Point mutations in a nanobody against a Methylopila toxin

Target, a toxin from Methylopila: MAYRTTAAAKADLFALFRYGVENFGVAKADAYFSDLLDALDLVSDAPGVGVARPELDPPCRVLFHRLHAIYYGVESDGGVLILRVLHATRDWRRHL

Starting nanobody, numbered sequentially along the chain: QVQLQESGGGLVQAGGSLRLSCAASGSLSSLFSVGWYRQAPGKLRELVAAIYFGGFTRYADSVKGRFTISRDNAKNTVYLQMNSLKAEDTAVYYCNARPFSRRDGSEYWGQGTQVTVSS

Structure prediction before any mutation:
Amino acid sequence: MAYRTTAAAKADLFALFRYGVENFGVAKADAYFSDLLDALDLVSDAPGVGVARPELDPPCRVLFHRLHAIYYGVESDGGVLILRVLHATRDWRRHL
Amino acid sequence: QVQLQESGGGLVQAGGSLRLSCAASGSLSSLFSVGWYRQAPGKLRELVAAIYFGGFTRYADSVKGRFTISRDNAKNTVYLQMNSLKAEDTAVYYCNARPFSRRDGSEYWGQGTQVTVSS
Repeated sequence: MAYRTTAAAKADLFALFRYGVENFGVAKADAYFSDLLDALDLVSDAPGVGVARPELDPPCRVLFHRLHAIYYGVESDGGVLILRVLHATRDWRRHL
Repeated sequence: QVQLQESGGGLVQAGGSLRLSCAASGSLSSLFSVGWYRQAPGKLRELVAAIYFGGFTRYADSVKGRFTISRDNAKNTVYLQMNSLKAEDTAVYYCNARPFSRRDGSEYWGQGTQVTVSS
């Protein structure tokens, strides 16, 4: 089954790659991004690998891959829709 | 599925210029990267230049400052402008594309175009 990406997920992927290029250089960003693309293939092939998050809106699954969280849904035909790809960050101001 | 067609290769004198073109059968927006590799007889295929989504570029040290990669999204074509050519640039040049969606394949290759630099 192939996966699709939302407009928001596409923007996340661009921002992620840009951040990598700016902070680590193109070669390292390419390697990390290529590894991330393999993780997207994994969720497409085996949608159950992520943790179910039924409390989210929309309800979805989340796979943590290295420094990022991949949020995705499984559609009625078994296809995967990538909803967001967000950096796993700590926001200390939100906890204060 | 992406098909790639190279053009622009040929024979050129040292110090001369050539522009290679790689026309893609689909939208360049579906591609993570498009790049040029080259292979001389008896040597391994090596990266020459790549352009990524968002416009970021990468060059081999041996061509930096002499070669420029660019793209034209309206024509679905990536260009390699090769200036100040040297005999050691003689090789078959291959276009390579890597899509975001890897279900139909992780990368695609053109058939190659010969570049020969004479002294």

All structures and outcomes here come from computational predictions of the complex, and none has been measured.

With R58K, the binder may well hold the target just as before. The arginine in CDR2 rests against the target's Val26, and lysine does the same, probably because both have a long aliphatic stem. The starting sequence stays the best design so far.

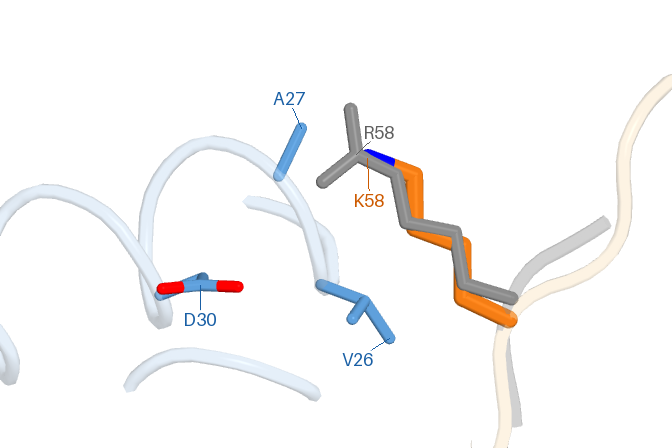
R58K near the target's Val26, Ala27 and Asp30, with the old side chain gray, the new one orange and target residues blue. Here and below, any dashes link polar atoms that lie close in one sampled model; the text goes by what most predictions agree on, which may be fewer bonds.

For F32P+F100M, predicted binding goes down sharply. Phe32 in CDR1 lies against the target's Phe17, Asp30, Phe33 and Leu37, while Phe100 in CDR3 touches Phe33 and makes a backbone hydrogen bond to Tyr3. The mutant cannot be placed reliably on the target. Losing two rings from a hydrophobic patch is a plausible cause, though their shares can't be separated. Both mutations are dropped.

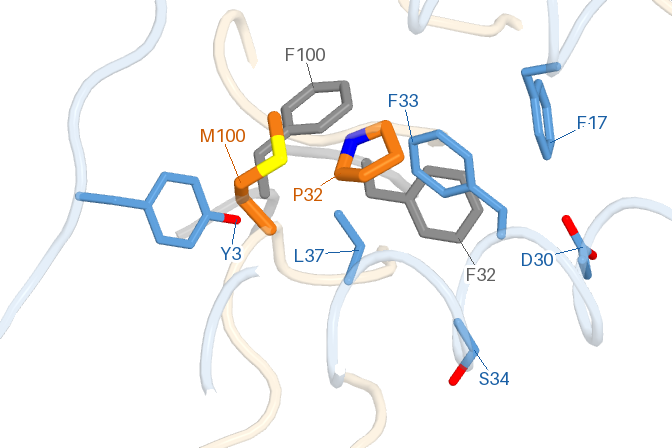
F32P+F100M with the target's Tyr3, Phe17, Asp30, Phe33 and Leu37.

F53Y yields a binder predicted to grip the target far less firmly. Phe53 in CDR2 sits among the target's Leu13, Phe14, Phe17 and Phe33. Tyrosine ends up by Lys10 and Ala11 instead, and the binder shifts, pulling its Phe32 off Asp30 and Leu37. The added hydroxyl is presumably unwelcome in such an oily spot, so Phe53 stays.

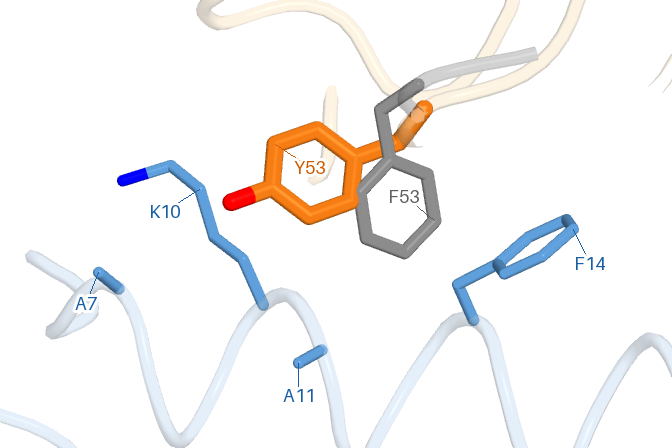
F53Y, with the old binder laid onto the new pose, near the target's Lys10, Ala11 and Phe14.

Upon F32Y+F56W, the complex is expected to form more readily. Tyr32 keeps the ring contacts with the target's Phe17, Phe33 and Leu37 and adds a hydrogen bond to Asp30. In CDR2, Trp56 covers the target's Phe17, Arg18 and Val21 as phenylalanine did, and also reaches Phe14, while the binder's Phe53 lets go of Leu13. Either mutation could account for the gain, and together they become the best design so far.

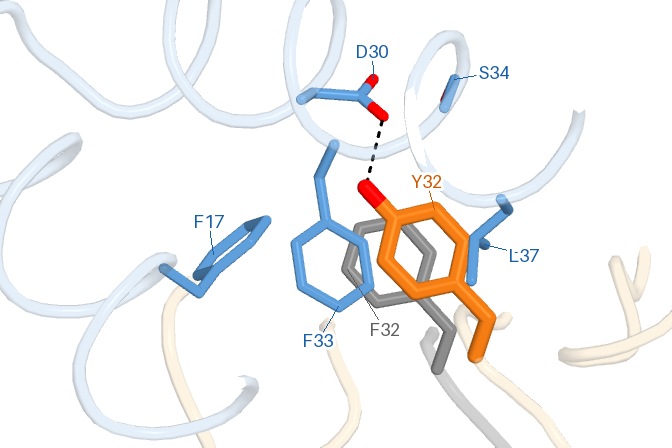
F32Y with the target's Phe17, Asp30, Phe33, Ser34 and Leu37.

With Y32K in place, modelled binding is much weaker than for the best design so far. Lysine forms a salt bridge with the target's Asp30, hydrogen-bonds to Ser34 and still touches Phe33, but it loses Phe17 and Leu37. The new polar contacts apparently can't replace a flat ring on that hydrophobic surface. Tyr32 is kept.

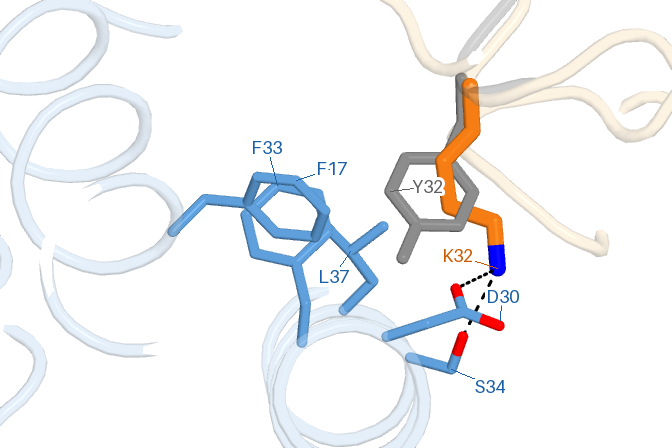
Y32K with the target's Phe17, Asp30, Phe33, Ser34 and Leu37.

Computationally, the binder carrying G54W binds more favorably than the best design so far. Gly54 in CDR2 only grazes the target's Phe14, whereas tryptophan lies against Phe14, Phe17 and Phe33. The binder's Phe53 gives up those same residues, and its Trp56 extends to Val26. So this is largely a handover, in which the bigger ring probably covers the aromatic cluster better. G54W is carried forward.

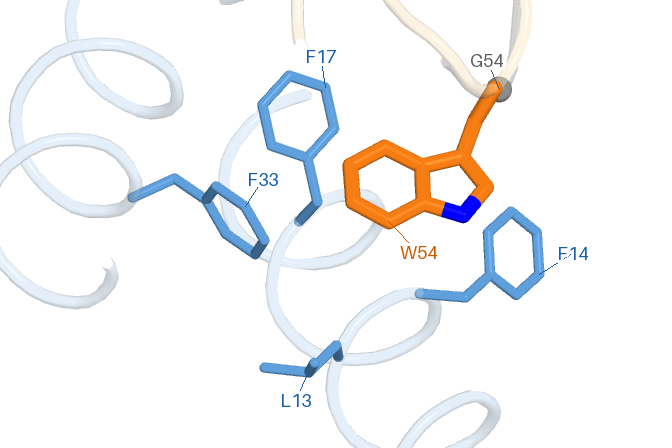
G54W with the target's Leu13, Phe14, Phe17 and Phe33.

With W56Y, the binder is likely, by prediction, to hold the target less tightly. Trp56 spans the target's Phe14, Phe17, Arg18, Val21 and Val26, and tyrosine keeps only the middle three. A single ring seems too small to reach both edges of the patch. The binder's Arg102 also loses its hydrogen bond to the backbone of the target's Ser34. Trp56 stays.

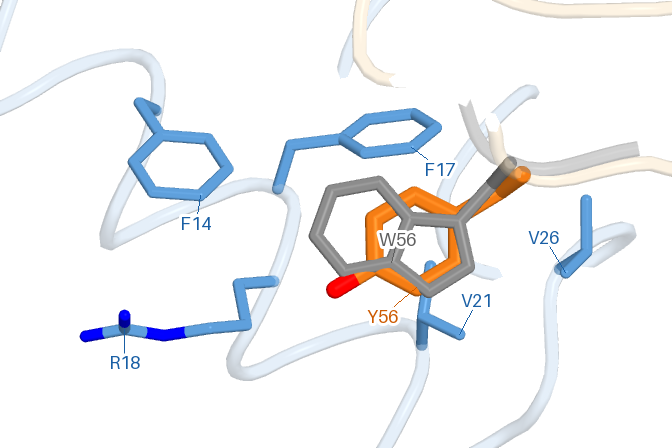
W56Y with the target's Phe14, Phe17, Arg18, Val21 and Val26.

For Y32N+P99M, computed binding falls steeply. Tyr32 provides both ring packing and the hydrogen bond to the target's Asp30, while Pro99 in CDR3 just brushes Leu37. No dependable binding arrangement emerges for the mutant. Asparagine lacks the ring, and removing proline may loosen the loop, so either could be responsible. Neither is kept.

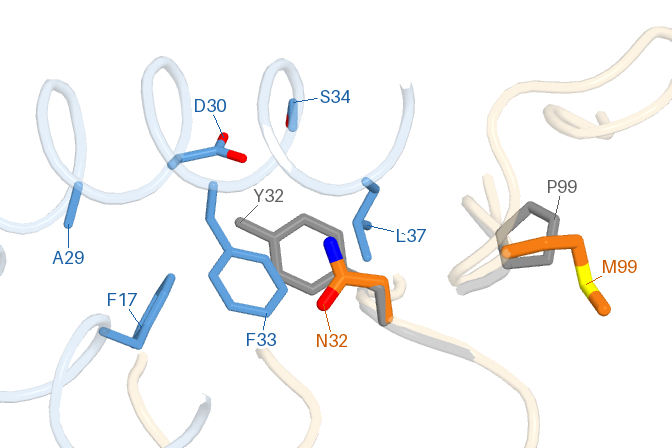
Y32N+P99M laid onto the earlier design's pose, with the target's Phe17, Asp30, Phe33 and Leu37.

F100R+R103M gives a binder whose predicted grip is far looser than that of the best design so far. In CDR3, Phe100 leans on the target's Phe33 and Leu37, and Arg103 contacts Met1 and forms a salt bridge with Asp45. The mutant's position on the target is too uncertain to read contacts from. It brings a charge to a hydrophobic site and removes one from an acidic site, and either could hurt. Both are discarded.

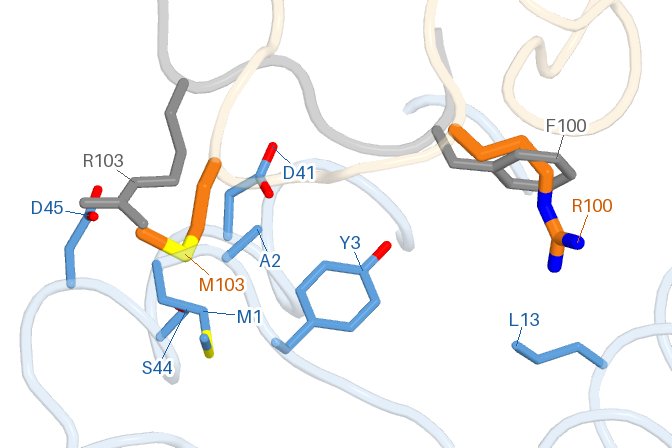
F100R+R103M laid onto the earlier design's pose, with the target's Met1, Tyr3, Asp41 and Asp45.

Upon W54Y+R98I, the modelled complex forms much less readily. Trp54 covers the target's three clustered phenylalanines, and Arg98 in CDR3 pairs with Asp30 and hydrogen-bonds to Ser34. The prediction doesn't settle on a trustworthy pose. Isoleucine can make neither polar contact, and tyrosine brings a smaller ring and a hydroxyl to the cluster, but the two effects can't be untangled. The pair is set aside.

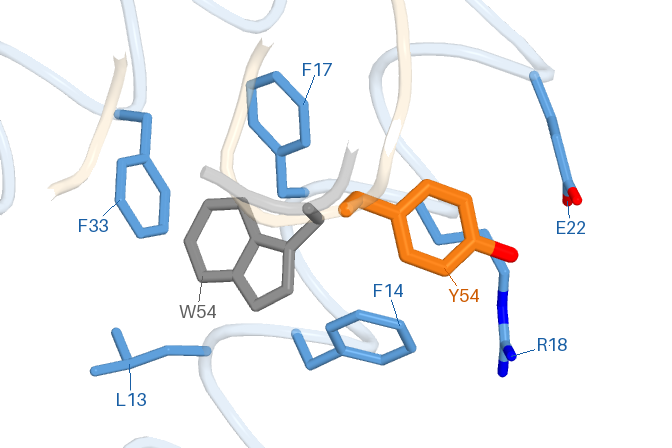
W54Y with the target's Leu13, Phe14, Phe17 and Phe33.

With S106G in place, predicted binding is about the same as for the best design so far. Neither residue at this CDR3 position makes lasting contact with the target, which probably explains the indifference. Nearby, the binder's Ser101 gains a hydrogen bond to the target's Asp41, while Arg102 loses one to Ser34. Ser106 stays.

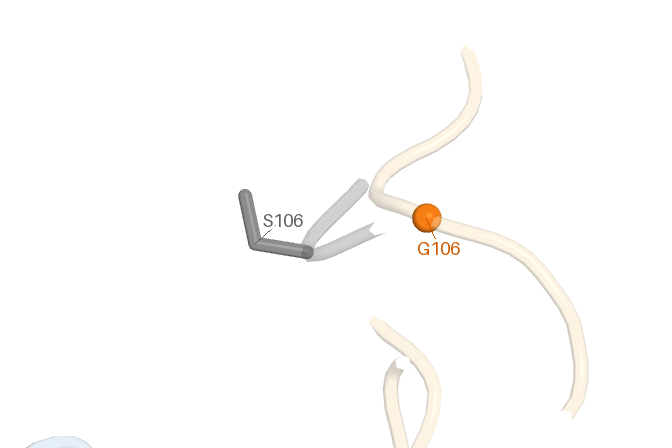
S106G, with the old binder laid onto the new pose and no target residue close enough to draw.

In the computation, the binder carrying Y52T compares very unfavorably with the best design so far. Tyr52 in CDR2 lies against the target's Phe17, Val26 and Asp30 and donates a hydrogen bond to Asp30. Threonine retains only Phe17. It has a hydroxyl too, but apparently on too short a side chain, and a new bond from the binder's Tyr32 to the Asp30 backbone doesn't make up the loss. Tyr52 is retained.

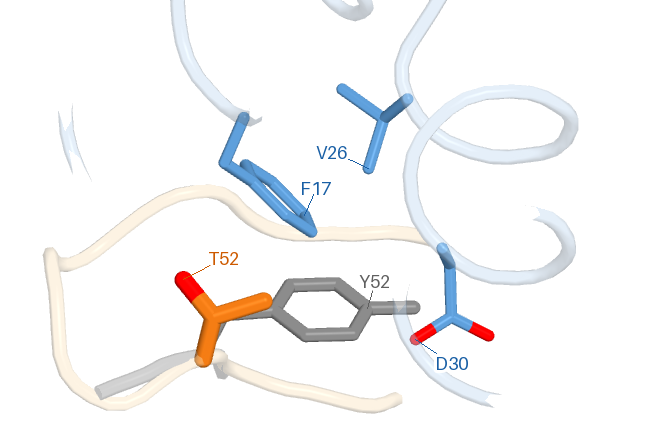
Y52T with the target's Phe17, Val26 and Asp30.

With R102N, the binder is predicted to hold the target more avidly. Arg102 in CDR3 touches the target's Leu37 and forms a salt bridge with Asp38. Asparagine gives these up but hydrogen-bonds to the side chains of Ser34 and Asp38, keeping the backbone bonds involving Ser34 and Asp41. The binder's Ser101 and Arg103 also engage Asp41, although Tyr32 loses Leu37 and Arg98 loses Ser34. The compact amide may let the loop fit the helix more closely. This mutant becomes the best design so far.

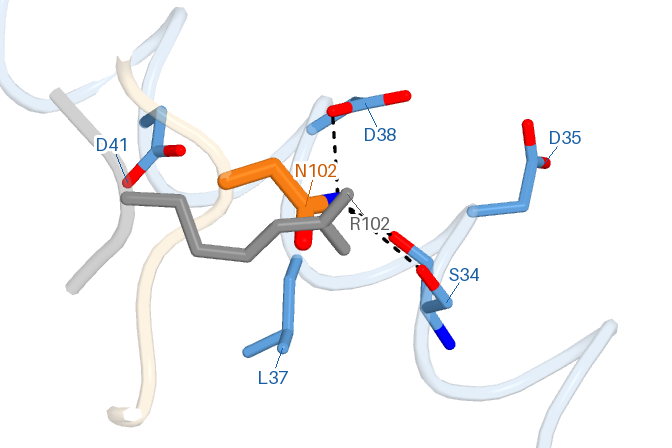
R102N with the target's Ser34, Leu37, Asp38 and Asp41.

For W56V, expected binding goes down. Valine still touches the target's Phe17, Val21 and Val26, but misses Phe14 and Arg18, and the binder's Arg58 picks up Val26. As with tyrosine here, the smaller side chain loses Phe14, which suggests that breadth matters as well as hydrophobicity. Trp56 is kept.

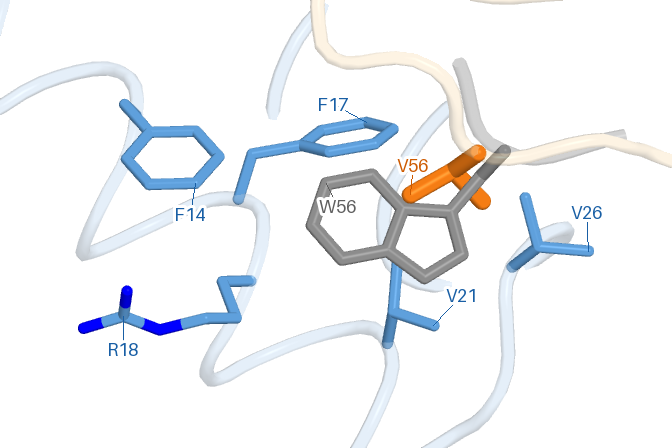
W56V with the target's Phe14, Phe17, Arg18, Val21 and Val26.

R98K yields a binder that, in the model, grips the target much less firmly than the best design so far. Lysine preserves the salt bridge with the target's Asp30, but the binder's Tyr52 loses Val26 and all contact with Asp30, hydrogen bond included. New contacts elsewhere don't compensate. Arginine's flat, forked head may engage Asp30 in a way that leaves room for the tyrosine. Arg98 stays.

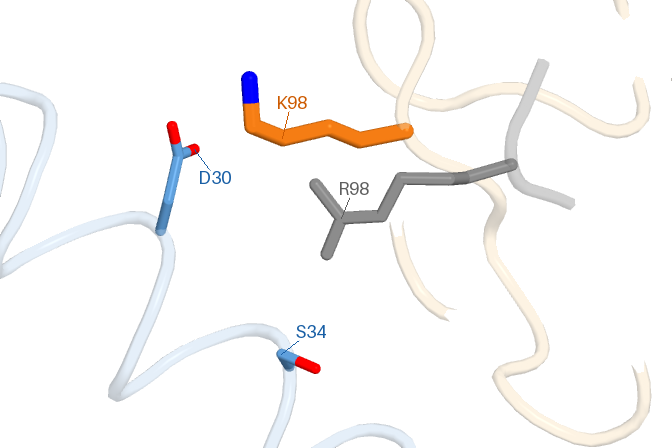
R98K with the target's Asp30 and Ser34.

Upon Y32L+F100S, the complex is predicted to form far less readily. Tyr32 contacts the target's Phe17, Phe33 and Asp30, and Phe100 rests on Phe33 and Leu37. The mutant has no convincing placement on the target. As with F32P+F100M, two rings beside the target's Phe33 go at once, so the loss can't be pinned on one. Neither mutation is adopted.

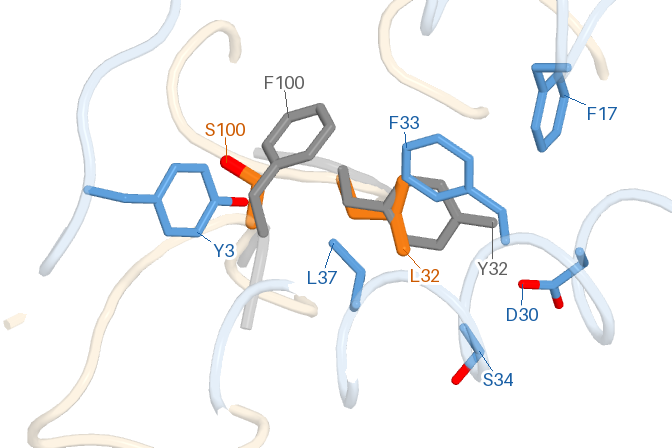
Y32L+F100S laid onto the earlier design's pose, with the target's Tyr3, Phe17, Asp30, Phe33 and Leu37.

With W54F in place, computed binding is weaker than for the best design so far. Both rings touch the target's Leu13, Phe14, Phe17 and Phe33, and the binder's Arg58 even gains Val26, so the contacts alone don't explain the drop. Tryptophan may simply bury more surface against the same partners. Trp54 stays.

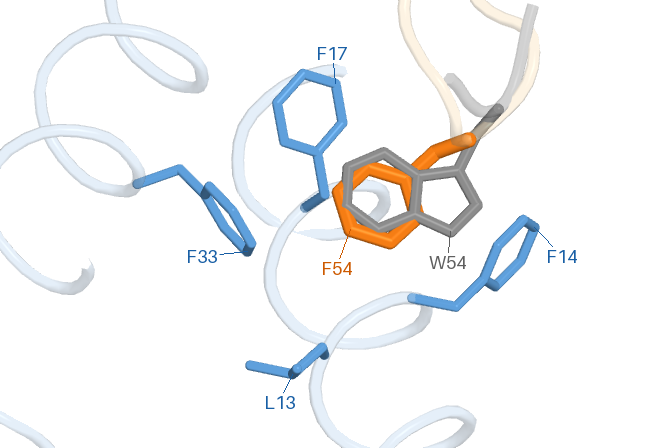
W54F with the target's Leu13, Phe14, Phe17 and Phe33.

The best design overall carries F32Y+G54W+F56W+R102N. It is predicted to bind far better than the starting nanobody, with a confidently modelled interface.

Final sequence: QVQLQESGGGLVQAGGSLRLSCAASGSLSSLYSVGWYRQAPGKLRELVAAIYFWGWTRYADSVKGRFTISRDNAKNTVYLQMNSLKAEDTAVYYCNARPFSNRDGSEYWGQGTQVTVSS

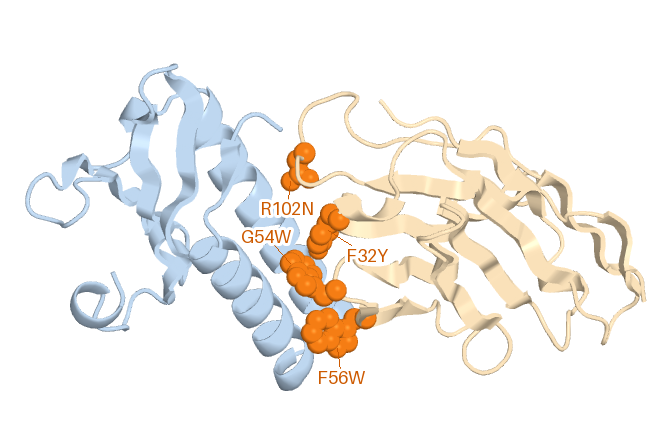
The whole final complex, with the target pale blue, the binder pale orange and the side chains that differ from the start as orange spheres.

The predictions favor broad aromatic side chains over the target's hydrophobic helical surface. Tryptophan does best of the residues tried at binder position 54, against Leu13, Phe14, Phe17 and Phe33, and at 56, stretching from Phe14 to Val26. Phe100 covers the target's Phe33 and Leu37, though it is only ever changed alongside another residue.

Around the target's Asp30, they favor tyrosines at binder positions 32 and 52, each combining ring packing with a hydrogen bond, and arginine at 98. Along the target's Ser34, Asp38, Asp41 and Asp45, the preferred design is polar, with Ser101, a short amide at 102 and a positive Arg103. Lysine at 58 and glycine at 106 make little difference where tested.

The changes to avoid, by these predictions, are shrinking the interface rings, adding a hydroxyl where a ring sits inside the phenylalanine cluster, and relying on a salt bridge at the expense of packing or a neighboring hydrogen bond.